# Fitting a helical minibinder to the SixA active site

A histidine ringed by arginines marks the site on our target, SixA from Bacteroidota. This enzyme is a phosphohistidine phosphatase, which removes phosphate from histidines on other proteins.

Target sequence: MKTLIIIRHAKAEQGSGKDIERKLTERGHRNAIQMAEKLKAGGYKIDKIFSSPSERTLQTTRHFAEVFGVMANHIRYFESLYLGDVLAISETICWLYQHENVHTLAIVGHNPGVTNFVNDLTHSTINSIPTSGIAVLRIDTDHWDHFATAPKSLEAVLSPKDEN

The starting binder, a 77-residue helical protein: QSYLDFMAELDLMNQEVDDAGVENMSAEEKAAFFAKMRERLEAVYQKTLAEMKANGASEEQIALLKKQYEYSLQGFQ

In silico complex, binder last:
């Protein structure tokens, strides 16, 4: 059984500069840390992180890496994840085909791609994963190279708005 | 590029939905909010489509844009 954790970047500034350079707001930083801690308190682990290279995803990734103790050599940035669609996200899984020691992968990306990816893989109808939102997927296989055909299920959706 | 600009606008619009607290809105407020979001989505789609056609985008690229637009439109109901 493999675990795939899909993370949408935390809340980012809405400035007039280049989109790729948009940084997290102060609230975005706090929410990223809180959500990483909530995920860890739920008993989840992270072996490796795949991330978009935009500033807002990089800053989100750093918070998750710090909370989970993920070392820099276990974080990989993919240009294709920047505003990536379902296909772009799916293709990053191929990098794990020869990595038997990865049981839990986290992917830090953008909407709508991350929401579409979760819905397509698990046949779910999530309206939108919010900023700092997390979807936890279970992949019924022992090997990542079986990812395409393995049964997939949505185990959990976590968001800052779950506090009620 | 035009497609990436469209996708960036979608990301911002999804953040605005998150920030709006739609779960606390009346049915009338929610309908008005999403109507405005759909209008904005349509405007960005038409602009992007025109730019892509002007730049010689393939039919496959245009179909991808349309598929993304239609999927996003369903999310703003």
């Amino acid at each position: 059984m493999k675990t795939l954790i899909i993370i949408r970047h935390a809340k980012a500034e809405q400035g007039s500069g280049k989109d790729i350079e948009r940084k997290l707001t102060e609230r975005g930083h706090r929410n990223a840390i809180q959500m990483a801690e909530k995920l860890k308190a739920g008993g989840y682990k992270i072996d490796k992180i795949f991330s978009s290279p935009s500033e807002r995803t990089l800053q989100t990734t750093r918070h998750f890496a710090e909370v989970f103790g993920v070392m820099a050599n276990h974080i990989r940035y993919f240009e294709s994840l920047y505003l990536g669609d379902v296909l772009a996200i799916s293709e990053t899984i191929c990098w794990l085909y020869q990595h038997e020691n990865v049981h839990t992968l986290a992917i830090v990306g953008h909407n709508p791609g991350v929401t579409n990816f979760v819905n397509d893989l698990t046949h779910s109808t999530i309206n939108s994963i919010p900023t700092s939102g997390i979807a936890v997927l279970r992949i019924d296989t022992d090997h990542w190279d079986h990812f395409a055909t393995a049964p997939k299920s949505l185990e959990a959706v976590l968001s800052p708005k779950d506090e009620n | 590029q035009s497609y990436l600009d469209f996708m960036a606008e979608l990301d911002l619009m999804n953040q605005e939905v998150d920030d709006a607290g739609v779960e606390n809105m009346s049915a009338e407020e929610k309908a008005a909010f999403f109507a405005k979001m759909r209008e904005r989505l349509e405007a960005v789609y038409q602009k992007t489509l025109a730019e892509m056609k002007a730049n010689g985008a393939s039919e496959e690229q245009i179909a991808l844009l349309k598929k993304q637009y239609e999927y996003s439109l369903q999310g703003f109901q």

Helix 1 of the binder lies across the target's H9 and its neighbors R8, R22 and R56, while helix 3 passes near the target's N116. Each trial changes the best design so far, called the parent, and every swap is in the binder. All structures and outcomes here are computed, not measured.

## Trial 1: D18->E

The binder's D18 forms a salt bridge with the target's R8, rests on P130, and hydrogen bonds to K161 and the backbone of T131. Glutamate keeps the charge and adds a methylene.

The modelled interface improves, and E18 is carried forward. The K161 bond goes, but the others hold, and E18 now also packs against target T131 and hydrogen bonds to its side chain. The extra reach probably lets the acid engage this loop more fully.

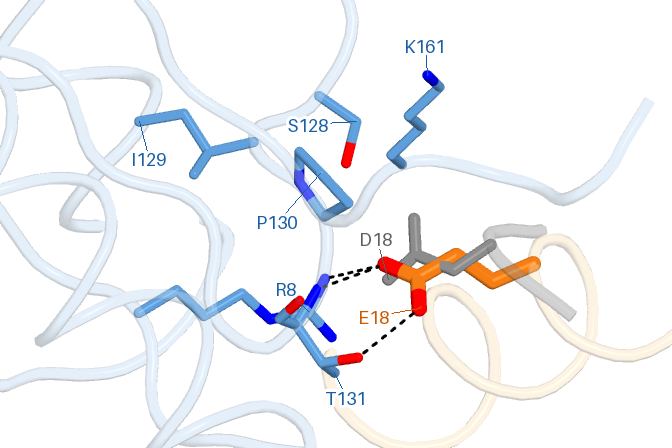
D18->E near target R8, P130 and T131, with the old side chain in gray, the new one in orange and target residues in blue. Here and below, any dashes link polar atoms that lie close in one sampled model; a bond that most other predictions lack is treated as absent in the text.

## Trial 2: Y71->R

On helix 3, the binder's Y71 only grazes the target's N116 and N119.

With arginine here, predicted affinity is much higher, and this design becomes the parent. R71 lies against target N116, hydrogen bonds to it and forms a salt bridge with D120. Elsewhere, binder Q68 settles onto target P112 and binder D11 picks up target N111. A long, flexible cation seems to suit this polar, acidic patch better than an aromatic ring.

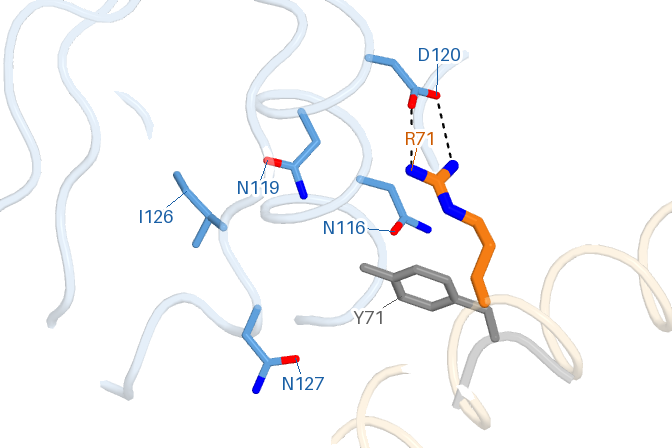
Y71->R beside target N116, N119 and D120.

## Trial 3: E18->K

In the current parent, E18 packs against the target's P130 and T131 and hydrogen bonds to T131. Lysine reverses its charge.

The variant is far less likely to bind, by the model, and is dropped. No reliable pose emerges, so there are no new contacts to read. Repulsion from the nearby target R8 is a plausible cause.

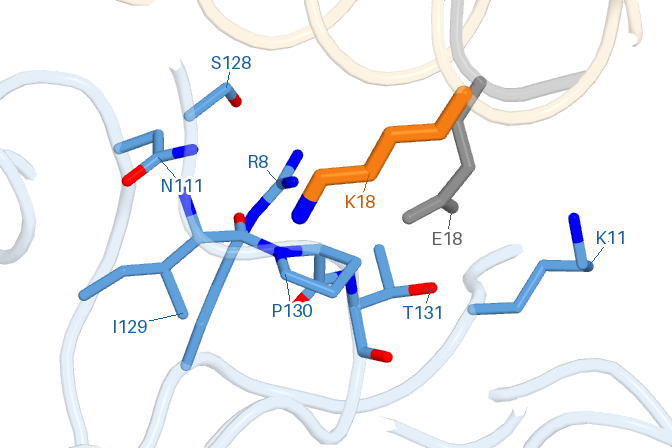
E18->K laid onto the parent's pose, with target R8, K11, P130 and T131.

## Trial 4: E18->Q

Glutamine has nearly the shape of E18, the binder's contact with target P130 and T131, but carries no charge.

The modelled interface deteriorates sharply, so E18 stays. Q18 keeps the hydrogen bonds to T131 and the contact with P130, though it no longer packs on T131. That small change hardly explains so large a drop. More likely, the negative charge itself matters beside target R8.

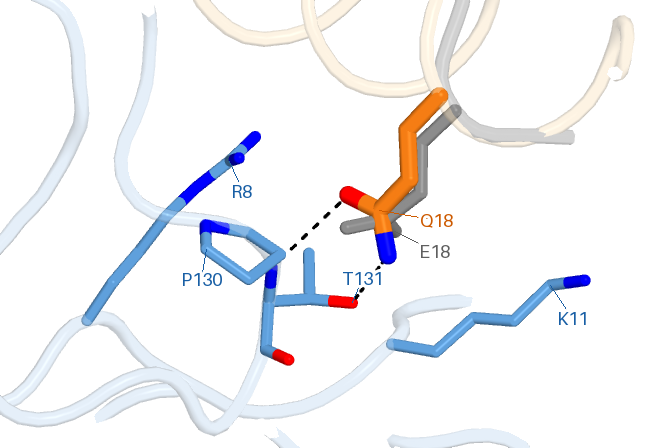
E18->Q among target R8, K11, P130 and T131.

## Trial 5: D11->S + L12->E + G75->D

The binder's D11 forms salt bridges with target R8 and R56 and hydrogen bonds to H9 and N111. Binder L12 leans on target R22, and G75 skims target N127.

This combination is computed to be strongly unfavorable and is discarded. The model cannot place the binder with confidence. Losing the well-connected D11 is the natural suspect, but three simultaneous swaps cannot settle the blame.

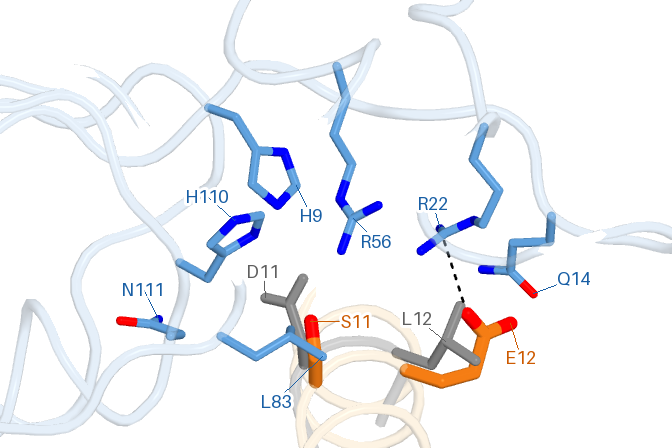
D11->S + L12->E near target H9, R22, R56 and N111.

## Trial 6: G75->L

With no side chain, the binder's G75 makes only faint contact with the target's N127. Leucine adds hydrophobic bulk.

Predicted affinity is lower, and the parent stands. L75 does pack against N127, and a few contacts appear elsewhere, but binder D11 loses its hold on target N111 and its backbone hydrogen bond to R8. Bulk at this edge may nudge the binder out of its best seating.

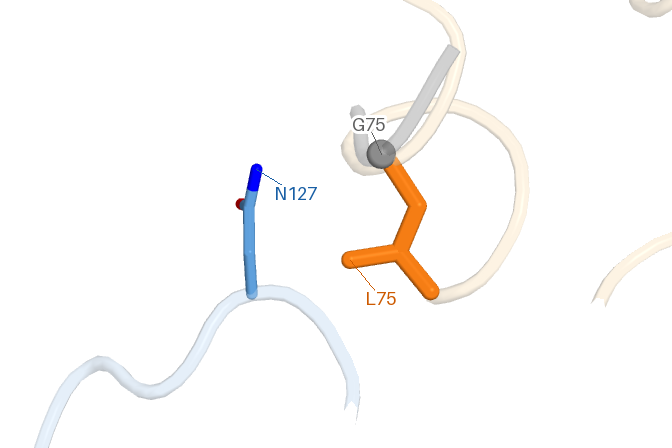
G75->L next to target N127.

## Trial 7: N14->S + E16->I + G75->S

The binder's N14 hydrogen bonds to target N111. Its E16 and G75 are peripheral, brushing target Q14 and N127 respectively.

Together these swaps are computed to be favorable, and all three enter the parent. S14 hydrogen bonds to target R8, N111 and S128, while I16 and S75 remain marginal. Binder D11 also gains contacts with target L83 and H110. A small hydroxyl may fit this crowded polar spot better than an amide, although the credit belongs to the set.

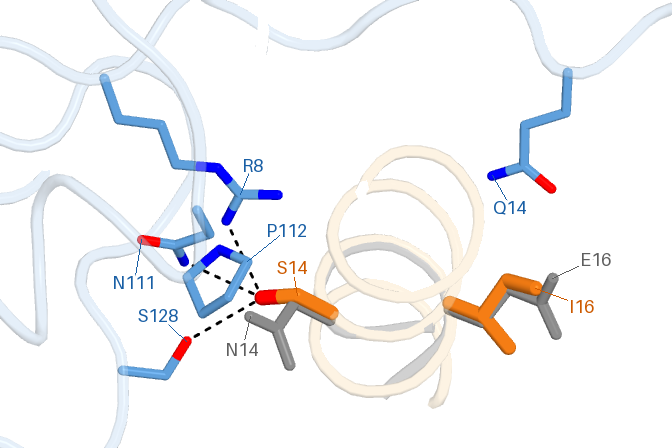
N14->S + E16->I with target R8, Q14, N111 and S128.

## Trial 8: Q15->E

The binder's Q15 packs against target K11 and T131 and hydrogen bonds to the backbone of target A12.

Predicted affinity is about the same, so Q15 is retained. E15 gives up those contacts for a salt bridge with target R22, apparently an even trade.

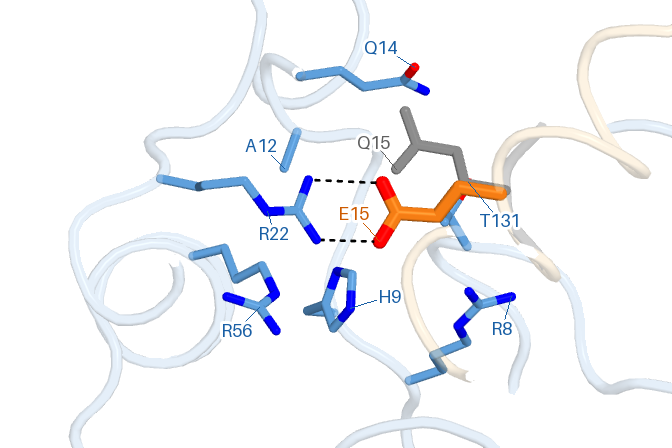
Q15->E near target A12, R22 and T131.

## Trial 9: L12->I

The binder's L12 now rests on the target's Q14. Isoleucine moves the side chain's branch closer to the backbone.

The modelled interface is essentially unchanged, and the parent keeps leucine. I12 only grazes target Q14, D19 and R22, which suggests that leucine's packing contributes little.

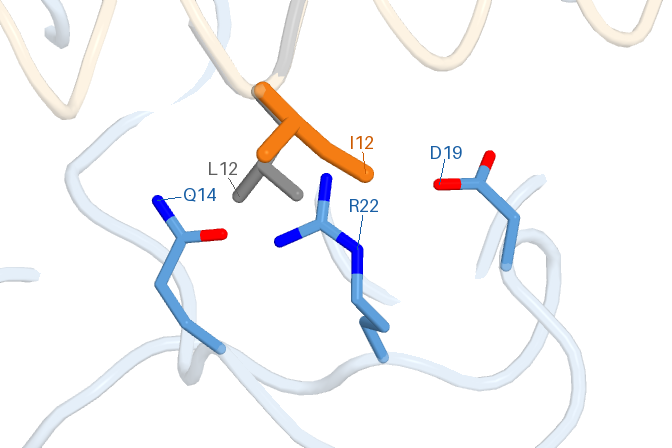
L12->I facing target Q14, D19 and R22.

## Trial 10: R71->L

The binder's R71 pairs with target D120 and both packs against and hydrogen bonds to N116. Leucine offers a shorter, purely hydrocarbon side chain.

By the model, this design is less likely to bind, and it is set aside. L71 hardly reaches N116, and both polar interactions vanish. A new contact between binder L4 and target Y82 evidently does not compensate.

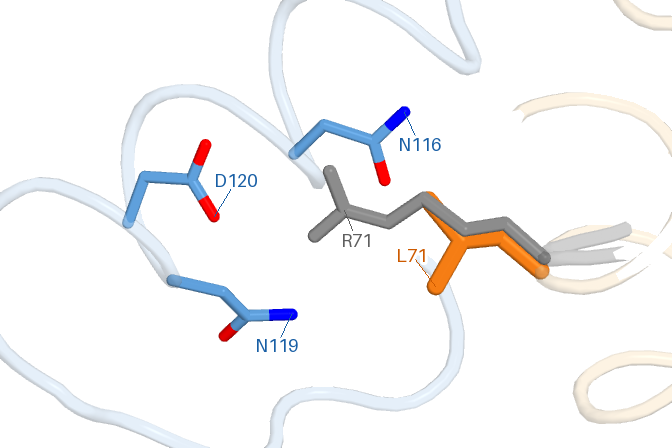
L71 in the R71->L swap, beside target N116, N119 and D120.

## Trial 11: E18->D + R71->N + S75->Q

In the parent, E18 links target R8 with P130 and T131, R71 holds target N116 and D120, and S75 sits at the fringe of target N127.

The modelled interface deteriorates, and none of these swaps is kept. D18 preserves the R8 salt bridge but loses part of the grip on T131. N71 finds no consistent partner, and Q75 makes only glancing contacts. The losses at 18 and 71 agree with earlier trials, though their shares cannot be separated.

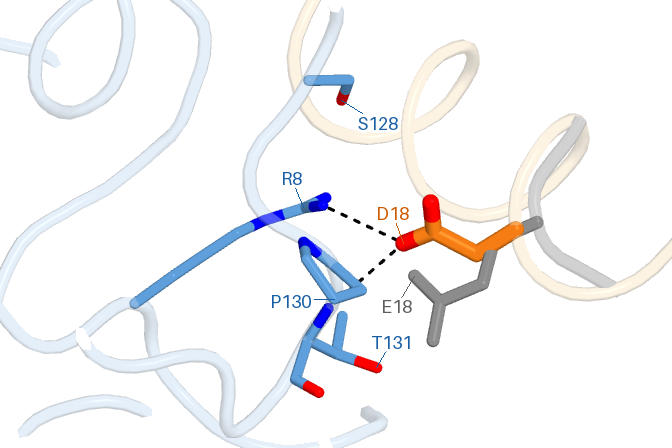
E18->D with target R8, P130 and T131.

## Trial 12: L12->D

This swap puts a short acid in place of binder L12, which lies against target Q14.

The change is computed to be roughly neutral, and L12 remains. D12 hydrogen bonds to target Q14 and forms a salt bridge with R22. Perhaps these bonds only repay the cost of pulling charged groups away from water.

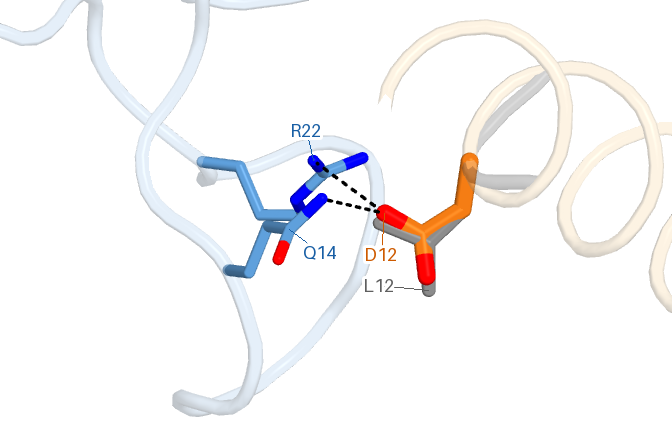
L12->D near target Q14 and R22.

## Trial 13: E18->Q + L64->K + Q68->E

The binder's E18 pairs with target R8 and grips T131, while L64 has no lasting target contact. Q68 packs on target P112 and hydrogen bonds to N116.

Predicted affinity falls, leaving the parent in place. K64 gains a salt bridge with target D85, but Q18 loses the one with R8, and E68 slips to the margins of P112 and N116. E18->Q was unfavorable alone in an earlier parent, so it probably contributes here.

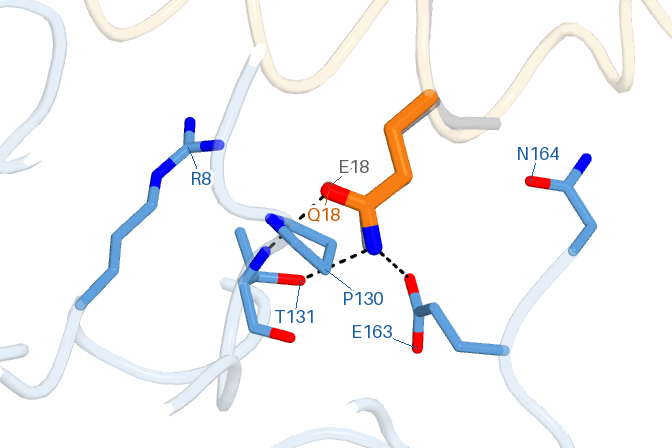
E18->Q beside target R8, P130 and T131.

## Trial 14: R71->Q

Glutamine can hydrogen bond but lacks the charge and length of binder R71, the partner of target N116 and D120.

The swap is computed to be unfavorable, and arginine stays. Q71 has little contact with N116 and none with D120, and binder Q68 lets go of target P112 and N116. Polarity alone seems insufficient, and R71 may also help hold helix 3 in place.

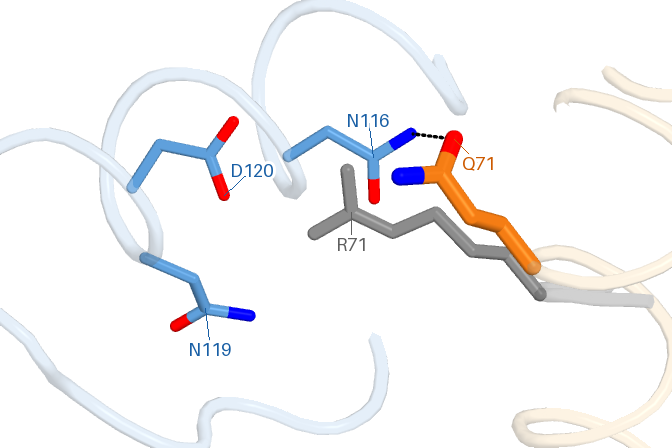
R71->Q with target N116, N119 and D120.

## Trial 15: D11->I

The binder's D11 forms salt bridges with target R8 and R56, hydrogen bonds to H9, H110 and N111, and packs against L83. Isoleucine is branched and nonpolar.

The design becomes far less likely to bind, by the model, and is not kept. It has no dependable pose. Presumably the target's arginines and histidines need the carboxylate, which may mimic a phosphate.

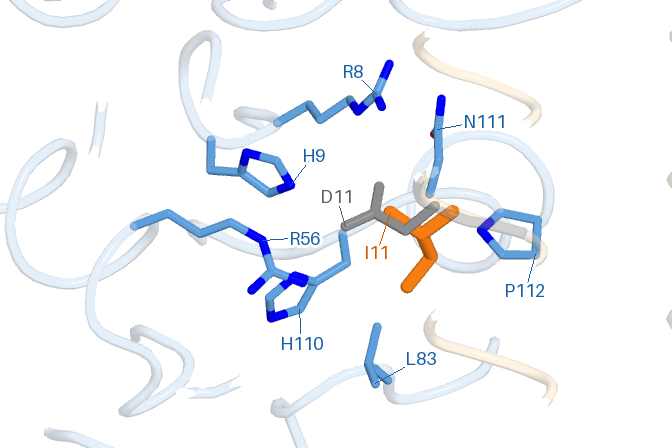
D11->I laid onto the parent's pose, among target R8, H9, R56 and H110.

## What the predictions favor

The best design comes from trial 7 and carries N14->S + E16->I + D18->E + Y71->R + G75->S. Its interface is confidently modelled, and its predicted affinity is much higher than the starting binder's.

Final sequence: QSYLDFMAELDLMSQIVEDAGVENMSAEEKAAFFAKMRERLEAVYQKTLAEMKANGASEEQIALLKKQYERSLQSFQ

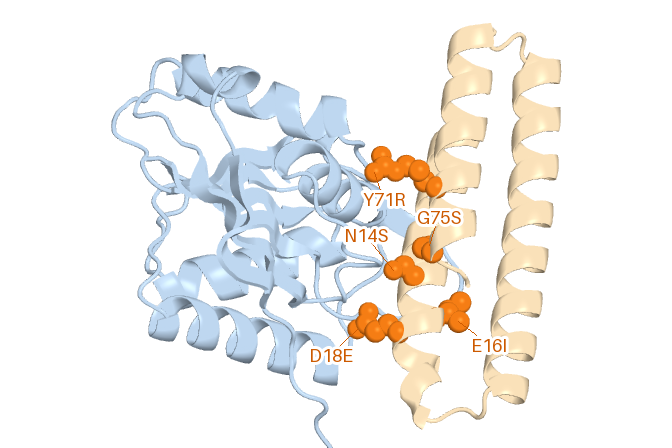
The final complex, with the target in pale blue, the binder in pale orange and the side chains that differ from the start as orange spheres.

The predictions favor a binder anchored at three positions: aspartate at 11 for the target's arginine and histidine pocket, glutamate at 18 to span target R8 and T131, and arginine at 71 to reach target N116 and D120. Serine at 14 joins the polar network, though it was only tested alongside other swaps. Binder L4, M7 and L10, never varied, supply hydrophobic packing on target L83 and P112.

Binder positions 12 and 15 tolerate the single swaps tried, but new salt bridges from either to target R22 bring no predicted gain. The model disfavors a hydrophobe at 11, a neutral or positive side chain at 18, an uncharged one at 71, and leucine's bulk at 75.